Engineer: The target is a fatty acid binding protein: MSLAGTYEYASNENYSEWLSAVGIPAEYVAKMVAAKPVLEVSQNGNVVTIKTVAGDKSFTNTIKLGEESKASLPGGVEYTVSLSQSGNTLKGTWAMGGKSGDACVEVTGSNLIQSMSLGGVKAKRVYNRK

The starting binder is a nanobody: QLQLVETGGGLVKPGGSLRLSCVVSGFPIRNFSMAWVRQAPGKELEWVSSINAARGTTYYEDSVKGRFTISTDNAKNTLYLQMSSLKPEDTAVYYCARAFNFYFDWKFMHWGQGTQVTVSS

Predicted complex (target, then binder):
């Protein structure tokens, strides 16, 4: 089993709460939470590429494991992640402005689970492997 | 609590230069895109330029390309617009704004009170 694959959005927990906590304006939080993107994940050594696809539009995040990497949310909102790999789990931290928290991407059999925290808010996005 | 304050406007002759500044409080600009928009007398708001402050990527409306330069100082939470080769058509109130780029569909919000630029002989 590997991280590489295509994953369809299935569900979330507390994503709107996390987006609000990191400072996304309320009118865009609803838009971001309603989106049902597809993730196209590939990996070449310590470089993980995650393409987020919504209809005929897409954007790509490139993560160098063991280093701080720049990443984007929809709307051109920028943050950083520092992740390391253990098996099919990427784990570490995210930072945006003066805020930071835990970040995790885990592939479990038929799912990809993306988790991000800020204080007591723990957000989770679940995708089904195609 | 969000506040964007534009300064640096004034009266200049055609061919002159001005540097606009926008001091931002309430959010760190380095995580967002920022924009300059302008409104000439009797006209609608017009997008001028945008920048992704984290990546440094810049975008310009065609009529200002090559004459205007958008930039940021993320440590000072400040957005700039360096304007050169100014023309009477550039006369307007200039506003800075927080910008969101949804697949090249730009949305602007949180602009300040603006700064007047007048280009006249």
């Amino acid at each position: 089993m590997s991280l590489a694959g295509t994953y369809e959005y299935a569900s979330n927990e507390n994503y709107s709460e996390w987006l609000s906590a990191v400072g996304i304006p309320a009118e865009y939080v609803a838009k971001m939470v309603a989106a049902k993107p597809v993730l196209e994940v590939s990996q070449n050594g310590n470089v993980v590429t995650i393409k987020t696809v919504a209809g005929d539009k897409s954007f790509t995040n490139t993560i160098k494991l063991g280093e701080e990497s720049k990443a984007s949310l929809p709307g051109g909102v920028e943050y950083t992640v520092s992740l390391s790999q253990s098996g099919n789990t990427l784990k570490g931290t995210w930072a945006m402005g003066g805020k930071s928290g835990d970040a995790c991407v885990e592939v479990t059999g038929s799912n990809l689970i993306q988790s991000m925290s800020l204080g007591g808010v723990k957000a989770k996005r679940v995708y089904n492997r195609k | 609590q969000l506040q964007l304050v534009e300064t640096g406007g004034g009266l200049v002759k055609p061919g002159g230069s001005l540097r606009l500044s926008c001091v931002v409080s309430g959010f760190p600009i380095r995580n967002f895109s920022m924009a300059w928009v302008r409104q000439a007398p009797g006209k609608e708001l017009e997008w001028v330029s945008s920048i992704n402050a984290a990546r440094g990527t810049t975008y310009y409306e065609d009529s200002v390309k090559g004459r205007f330069t958008i930039s940021t100082d993320n440590a000072k939470n400040t957005l700039y617009l360096q304007m050169s080769s100014l023309k009477p058509e550039d006369t307007a109130v200039y506003y800075c704004a927080r910008a969101f780029n949804f697949y090249f569909d730009w949305k602007f919000m949180h602009w300040g009170q603006g700064t007047q630029v007048t280009v006249s002989s």

How does it sit on the target?

Analyst: All three CDR loops take part. With each chain numbered sequentially rather than by an antibody scheme, the binder's Asn31, Asn52 and Arg55 converge on Glu78 in a target strand, and its Phe32 rests on the neighboring Val77. In CDR3, Phe100, Phe102, Lys107 and Met109 gather around Tyr28 in a target helix, while Asn101 bonds to Gly75 in a target loop. Every structure and outcome here is computed, and none is confirmed by experiment.

Engineer: Call the best design at each point the parent. How would Lys107Tyr change the binder's engagement with the target?

Analyst: It weakens predicted engagement. Lys107 in CDR3 lies against target Tyr28, but with tyrosine the binder cannot be placed reliably. A rigid ring may fit less readily than a flexible, charged chain.

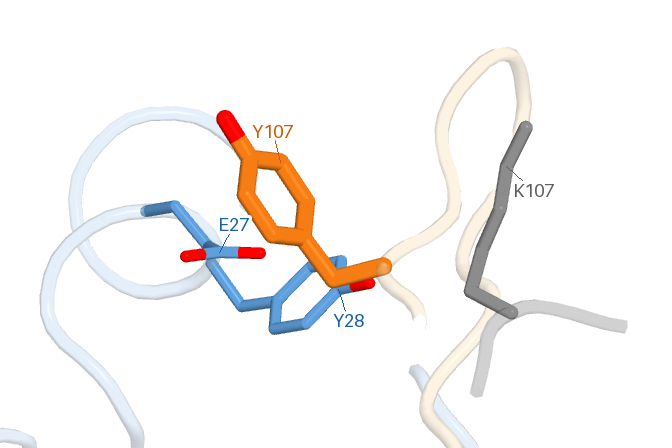
Lys107Tyr laid onto the parent's pose, with the old side chain gray, the new one orange, and target Glu27 and Tyr28 blue. Dashes in these pictures mark polar contacts in a single prediction; the text goes by what most predictions agree on, which may be fewer bonds.

Engineer: True or false: compared with the parent, Phe100Ile changes binding very little.

Analyst: False; predicted binding deteriorates sharply. Phe100 in CDR3 spans target Pro25, Tyr28 and Val77, whereas the variant's placement is uncertain. Isoleucine is also hydrophobic, so the ring's size and flat shape probably matter.

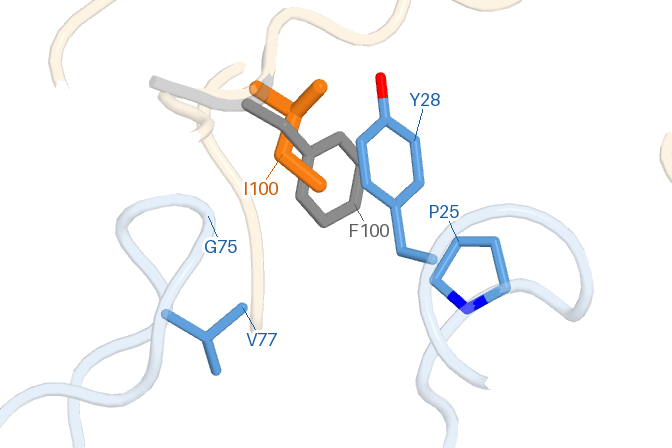
Phe100Ile with target Pro25, Tyr28, Gly75 and Val77.

Engineer: Were the binder to carry Arg30Leu, how would it fare?

Analyst: Likely better than the parent, so the edit is kept. Arg30 in CDR1 only grazes target Glu78 and Gly97, and leucine just brushes Glu78. Elsewhere, binder Phe32 now meets target Met96 and binder His110 meets target Pro25, suggesting an indirect benefit from how the loops settle.

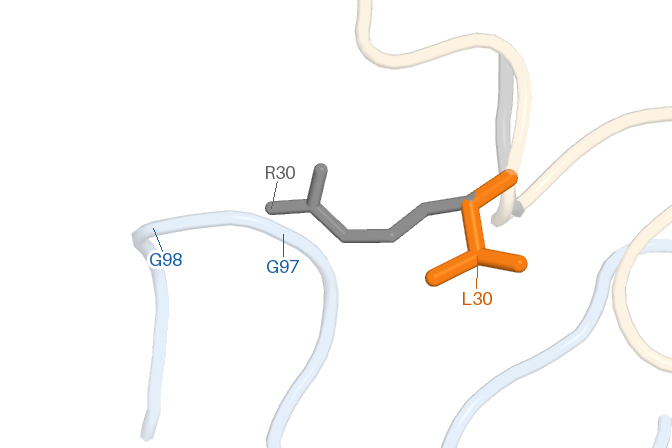
Arg30Leu near target Gly97 and Gly98.

Engineer: What would Asn31His do to engagement?

Analyst: It is predicted to weaken it. Asn31 in CDR1 hydrogen bonds to the backbone of target Glu78 and Gly97 and rests on Met96. Histidine keeps all of this and adds packing against Gly97, so the contacts do not explain the decline.

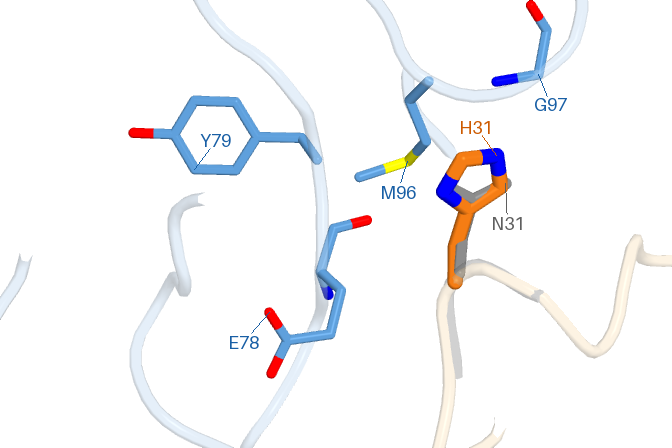
Asn31His with target Glu78, Tyr79, Met96 and Gly97.

Engineer: True or false: Ser33Leu makes little difference to binding.

Analyst: False; modelled binding improves, and this variant becomes the parent. Ser33 in CDR1 hardly reaches target Gly76, while leucine sits against it. Glycine has no side chain, so a larger nonpolar group can plausibly cover its exposed backbone.

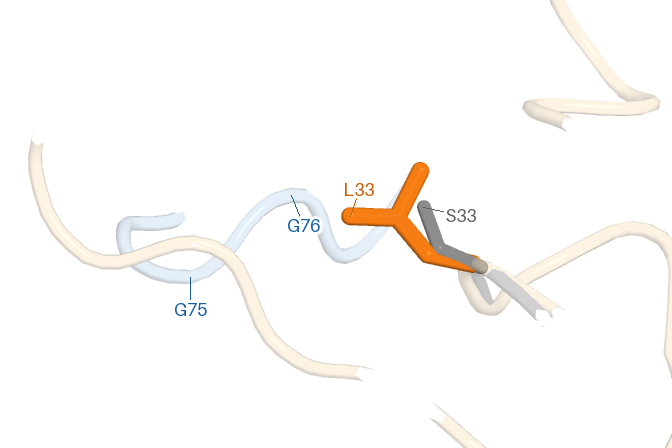
Ser33Leu beside target Gly75 and Gly76.

Engineer: Were this new parent to carry Lys107Tyr, how would it fare?

Analyst: Likely far worse. The binder adopts a different pose, with tyrosine against target Met32, whereas lysine lies on Tyr28. The ring apparently finds a partner only at the expense of the parent's arrangement.

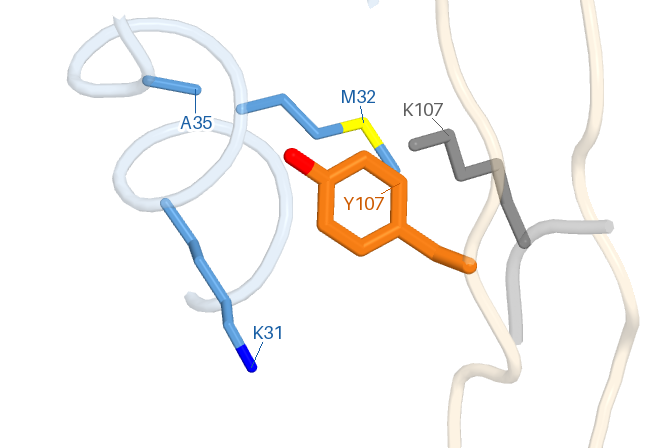
Lys107Tyr near target Lys31, Met32 and Ala35, with the parent laid onto the variant's pose.

Engineer: How would Phe32Thr change engagement?

Analyst: It greatly weakens computed engagement. Phe32 in CDR1 covers target Val77 and Met96, and with threonine no dependable pose emerges. A short, polar side chain probably cannot bridge that hydrophobic patch.

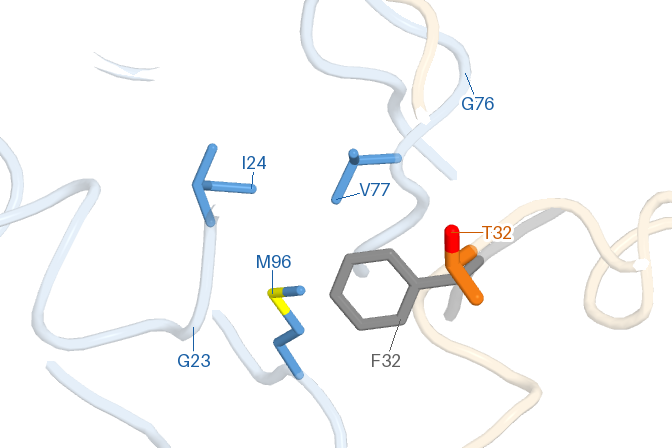
Phe32Thr laid onto the parent's pose, with target Gly23, Ile24, Gly76, Val77 and Met96.

Engineer: True or false: Asn31Met leaves binding much as it is.

Analyst: False; predicted binding falls steeply. Methionine keeps the backbone pairing with target Glu78 and touches Val77 and Met96, but lacks asparagine's side-chain hydrogen bonds to the backbone of Glu78 and Gly97. Binder Phe32 also loses target Met96. Histidine retains those bonds and costs less, which suggests that they matter, though they are not the whole story.

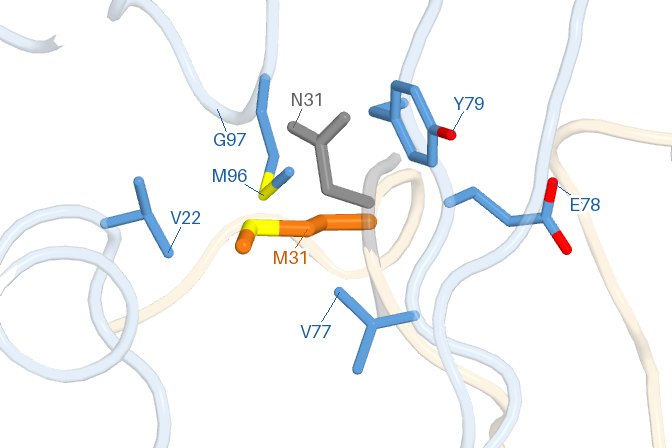
Asn31Met with target Val22, Val77, Glu78, Tyr79, Met96 and Gly97.

Engineer: If the binder carried Phe102Tyr, how would it compare with the parent?

Analyst: Likely better, and the edit carries forward. Either ring at this CDR3 position contacts target Tyr28, Lys31 and Pro74, but tyrosine trades Gly75 for Met32. Binder Phe32 gains target Gly23, binder Arg98 hydrogen bonds to that glycine's backbone, and binder Phe100 reaches target Ile24. In exchange, binder Tyr103 loses a backbone hydrogen bond to target Lys57, and binder Met109 leaves target Tyr28. The new hydroxyl has no evident bonding partner, so the gain may come from this resettling.

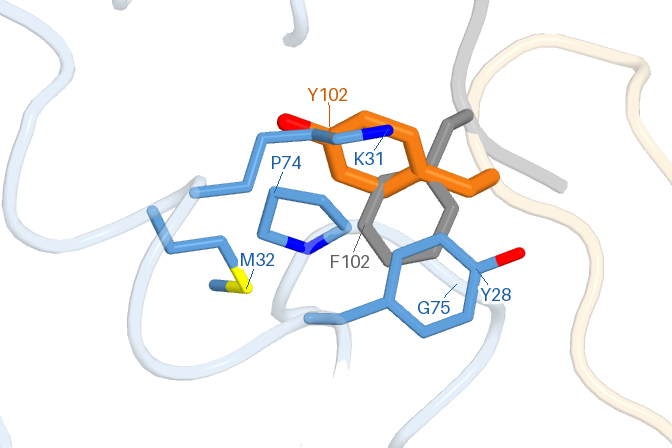
Phe102Tyr among target Tyr28, Lys31, Met32, Pro74 and Gly75.

Engineer: How would Pro28Ser affect engagement?

Analyst: It leaves predicted engagement about the same, and the parent stays. Pro28 in CDR1 leans on target Gly97, while serine makes no lasting contact. That touch seems to contribute little.

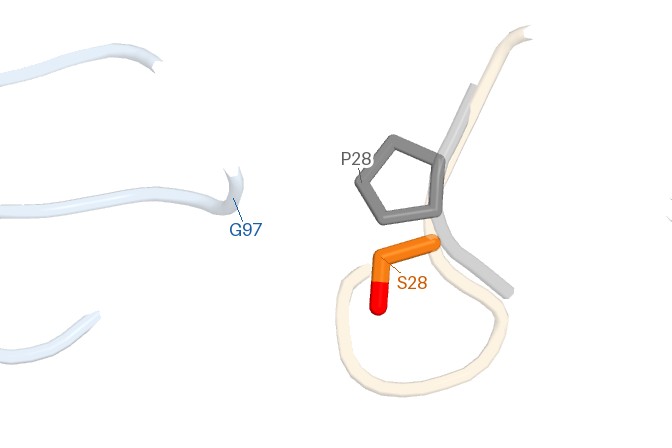
Pro28Ser near target Gly97.

Engineer: True or false: Asn101Phe changes binding very little.

Analyst: False; binding is expected to deteriorate badly. Asn101 in CDR3 pairs backbone to backbone with target Gly75, and the variant has no trustworthy placement. Phenylalanine could in principle make the same bond, so its bulk may crowd the site or reshape the loop.

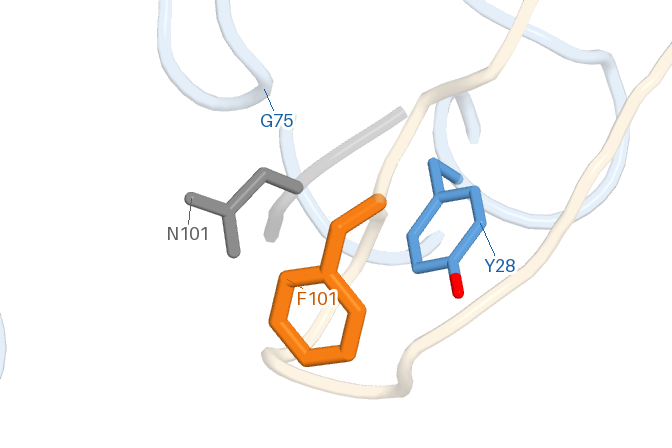
Asn101Phe laid onto the parent's pose, with target Tyr28 and Gly75.

Engineer: Were the binder to carry Phe104Gly, how would it do?

Analyst: Likely better than the parent, which it replaces. Neither residue at this CDR3 position touches the target consistently, so contacts offer no explanation. Glycine might let the loop turn more easily.

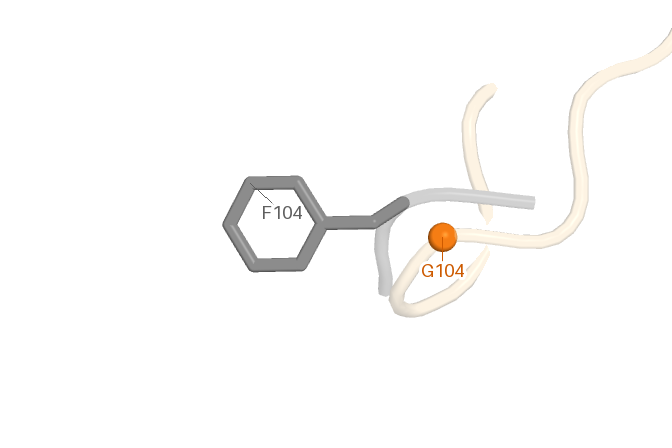
Phe104Gly, with no target residue close enough to be drawn.

Engineer: How would Arg55Asp alter engagement?

Analyst: It severely weakens modelled engagement. Arg55 in CDR2 hydrogen bonds to target Ser72 and lies along Glu78, forming a salt bridge with it. Aspartate merely skims target Lys70. It is probably too short for arginine's partners, and its negative charge may repel Glu78.

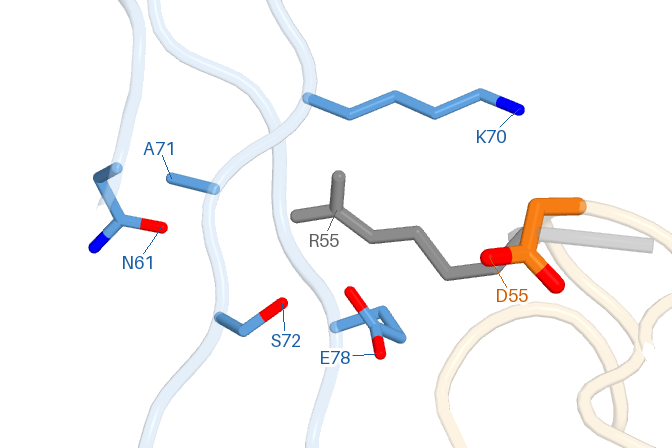
Arg55Asp with target Asn61, Lys70, Ala71, Ser72 and Glu78.

Engineer: True or false: Leu33Ala has little effect on binding.

Analyst: False; predicted binding is much poorer. Like serine, alanine scarcely reaches target Gly76, which leucine covers. The binder's Phe32, Tyr102 and Asp105 also lose their respective contacts with target Gly23, Met32 and Tyr28, although binder Tyr103 gains target Phe59 and binder Met109 regains target Tyr28. Both small residues trail leucine, which points to a need for reach.

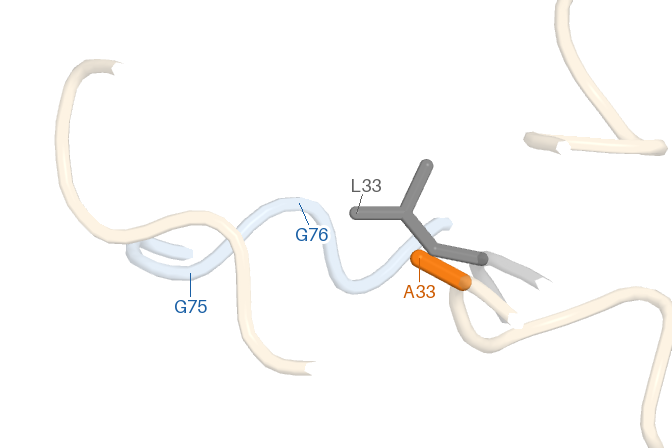
Leu33Ala beside target Gly75 and Gly76.

Engineer: With Arg55Gly, how would the binder fare?

Analyst: Likely far worse than the parent. Glycine removes the side chain that bonds to target Ser72 and Glu78, and the binder's position becomes uncertain. Since no negative charge is added here, losing arginine's interactions could account for much of the aspartate result too.

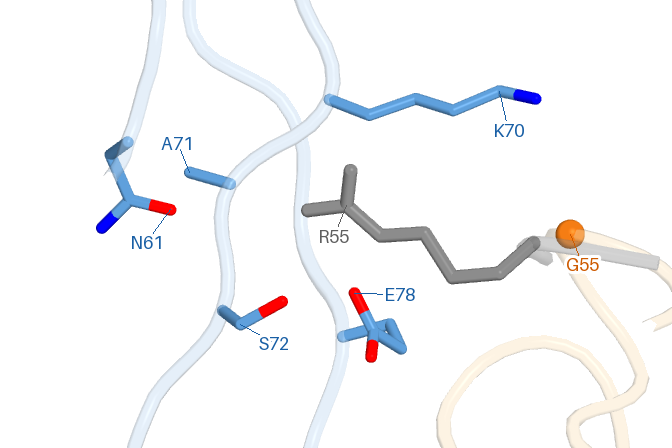
Arg55Gly laid onto the parent's pose, with target Asn61, Lys70, Ala71, Ser72 and Glu78.

Engineer: Which design ranks best overall?

Analyst: The one carrying Arg30Leu, Ser33Leu, Phe102Tyr and Phe104Gly. It ranks far above the start in predicted binding, and its interface is modelled with confidence.

Its sequence is: QLQLVETGGGLVKPGGSLRLSCVVSGFPILNFLMAWVRQAPGKELEWVSSINAARGTTYYEDSVKGRFTISTDNAKNTLYLQMSSLKPEDTAVYYCARAFNYYGDWKFMHWGQGTQVTVSS

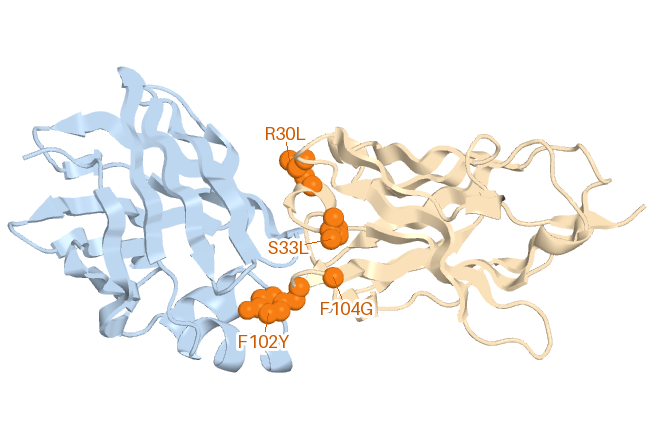
The whole final complex, with the target pale blue, the binder pale orange and the side chains that differ from the start as orange spheres.

Engineer: So what does this target want from a binder?

Analyst: The predictions favor polar partners around target Glu78. Binder Arg55 supplies a long, positive side chain for the salt bridge, and binder Asn31 a compact amide that bonds to the target's backbone.

Next door, they favor broad nonpolar cover: binder Phe32 on target Val77 and Met96, binder Leu33 on target Gly76, and binder Phe100 and Tyr102 around target Tyr28. Binder Lys107 also lies against that tyrosine and, in the best design, forms a salt bridge with target Glu27. Leucine at binder position 30 and glycine at 104 are preferred despite little or no contact, perhaps through loop shape, while position 28 tolerates serine.

On the binder, the predictions argue against smaller side chains at 32, 33 and 100, aspartate or glycine at 55, histidine or methionine at 31, phenylalanine at 101 and tyrosine at 107.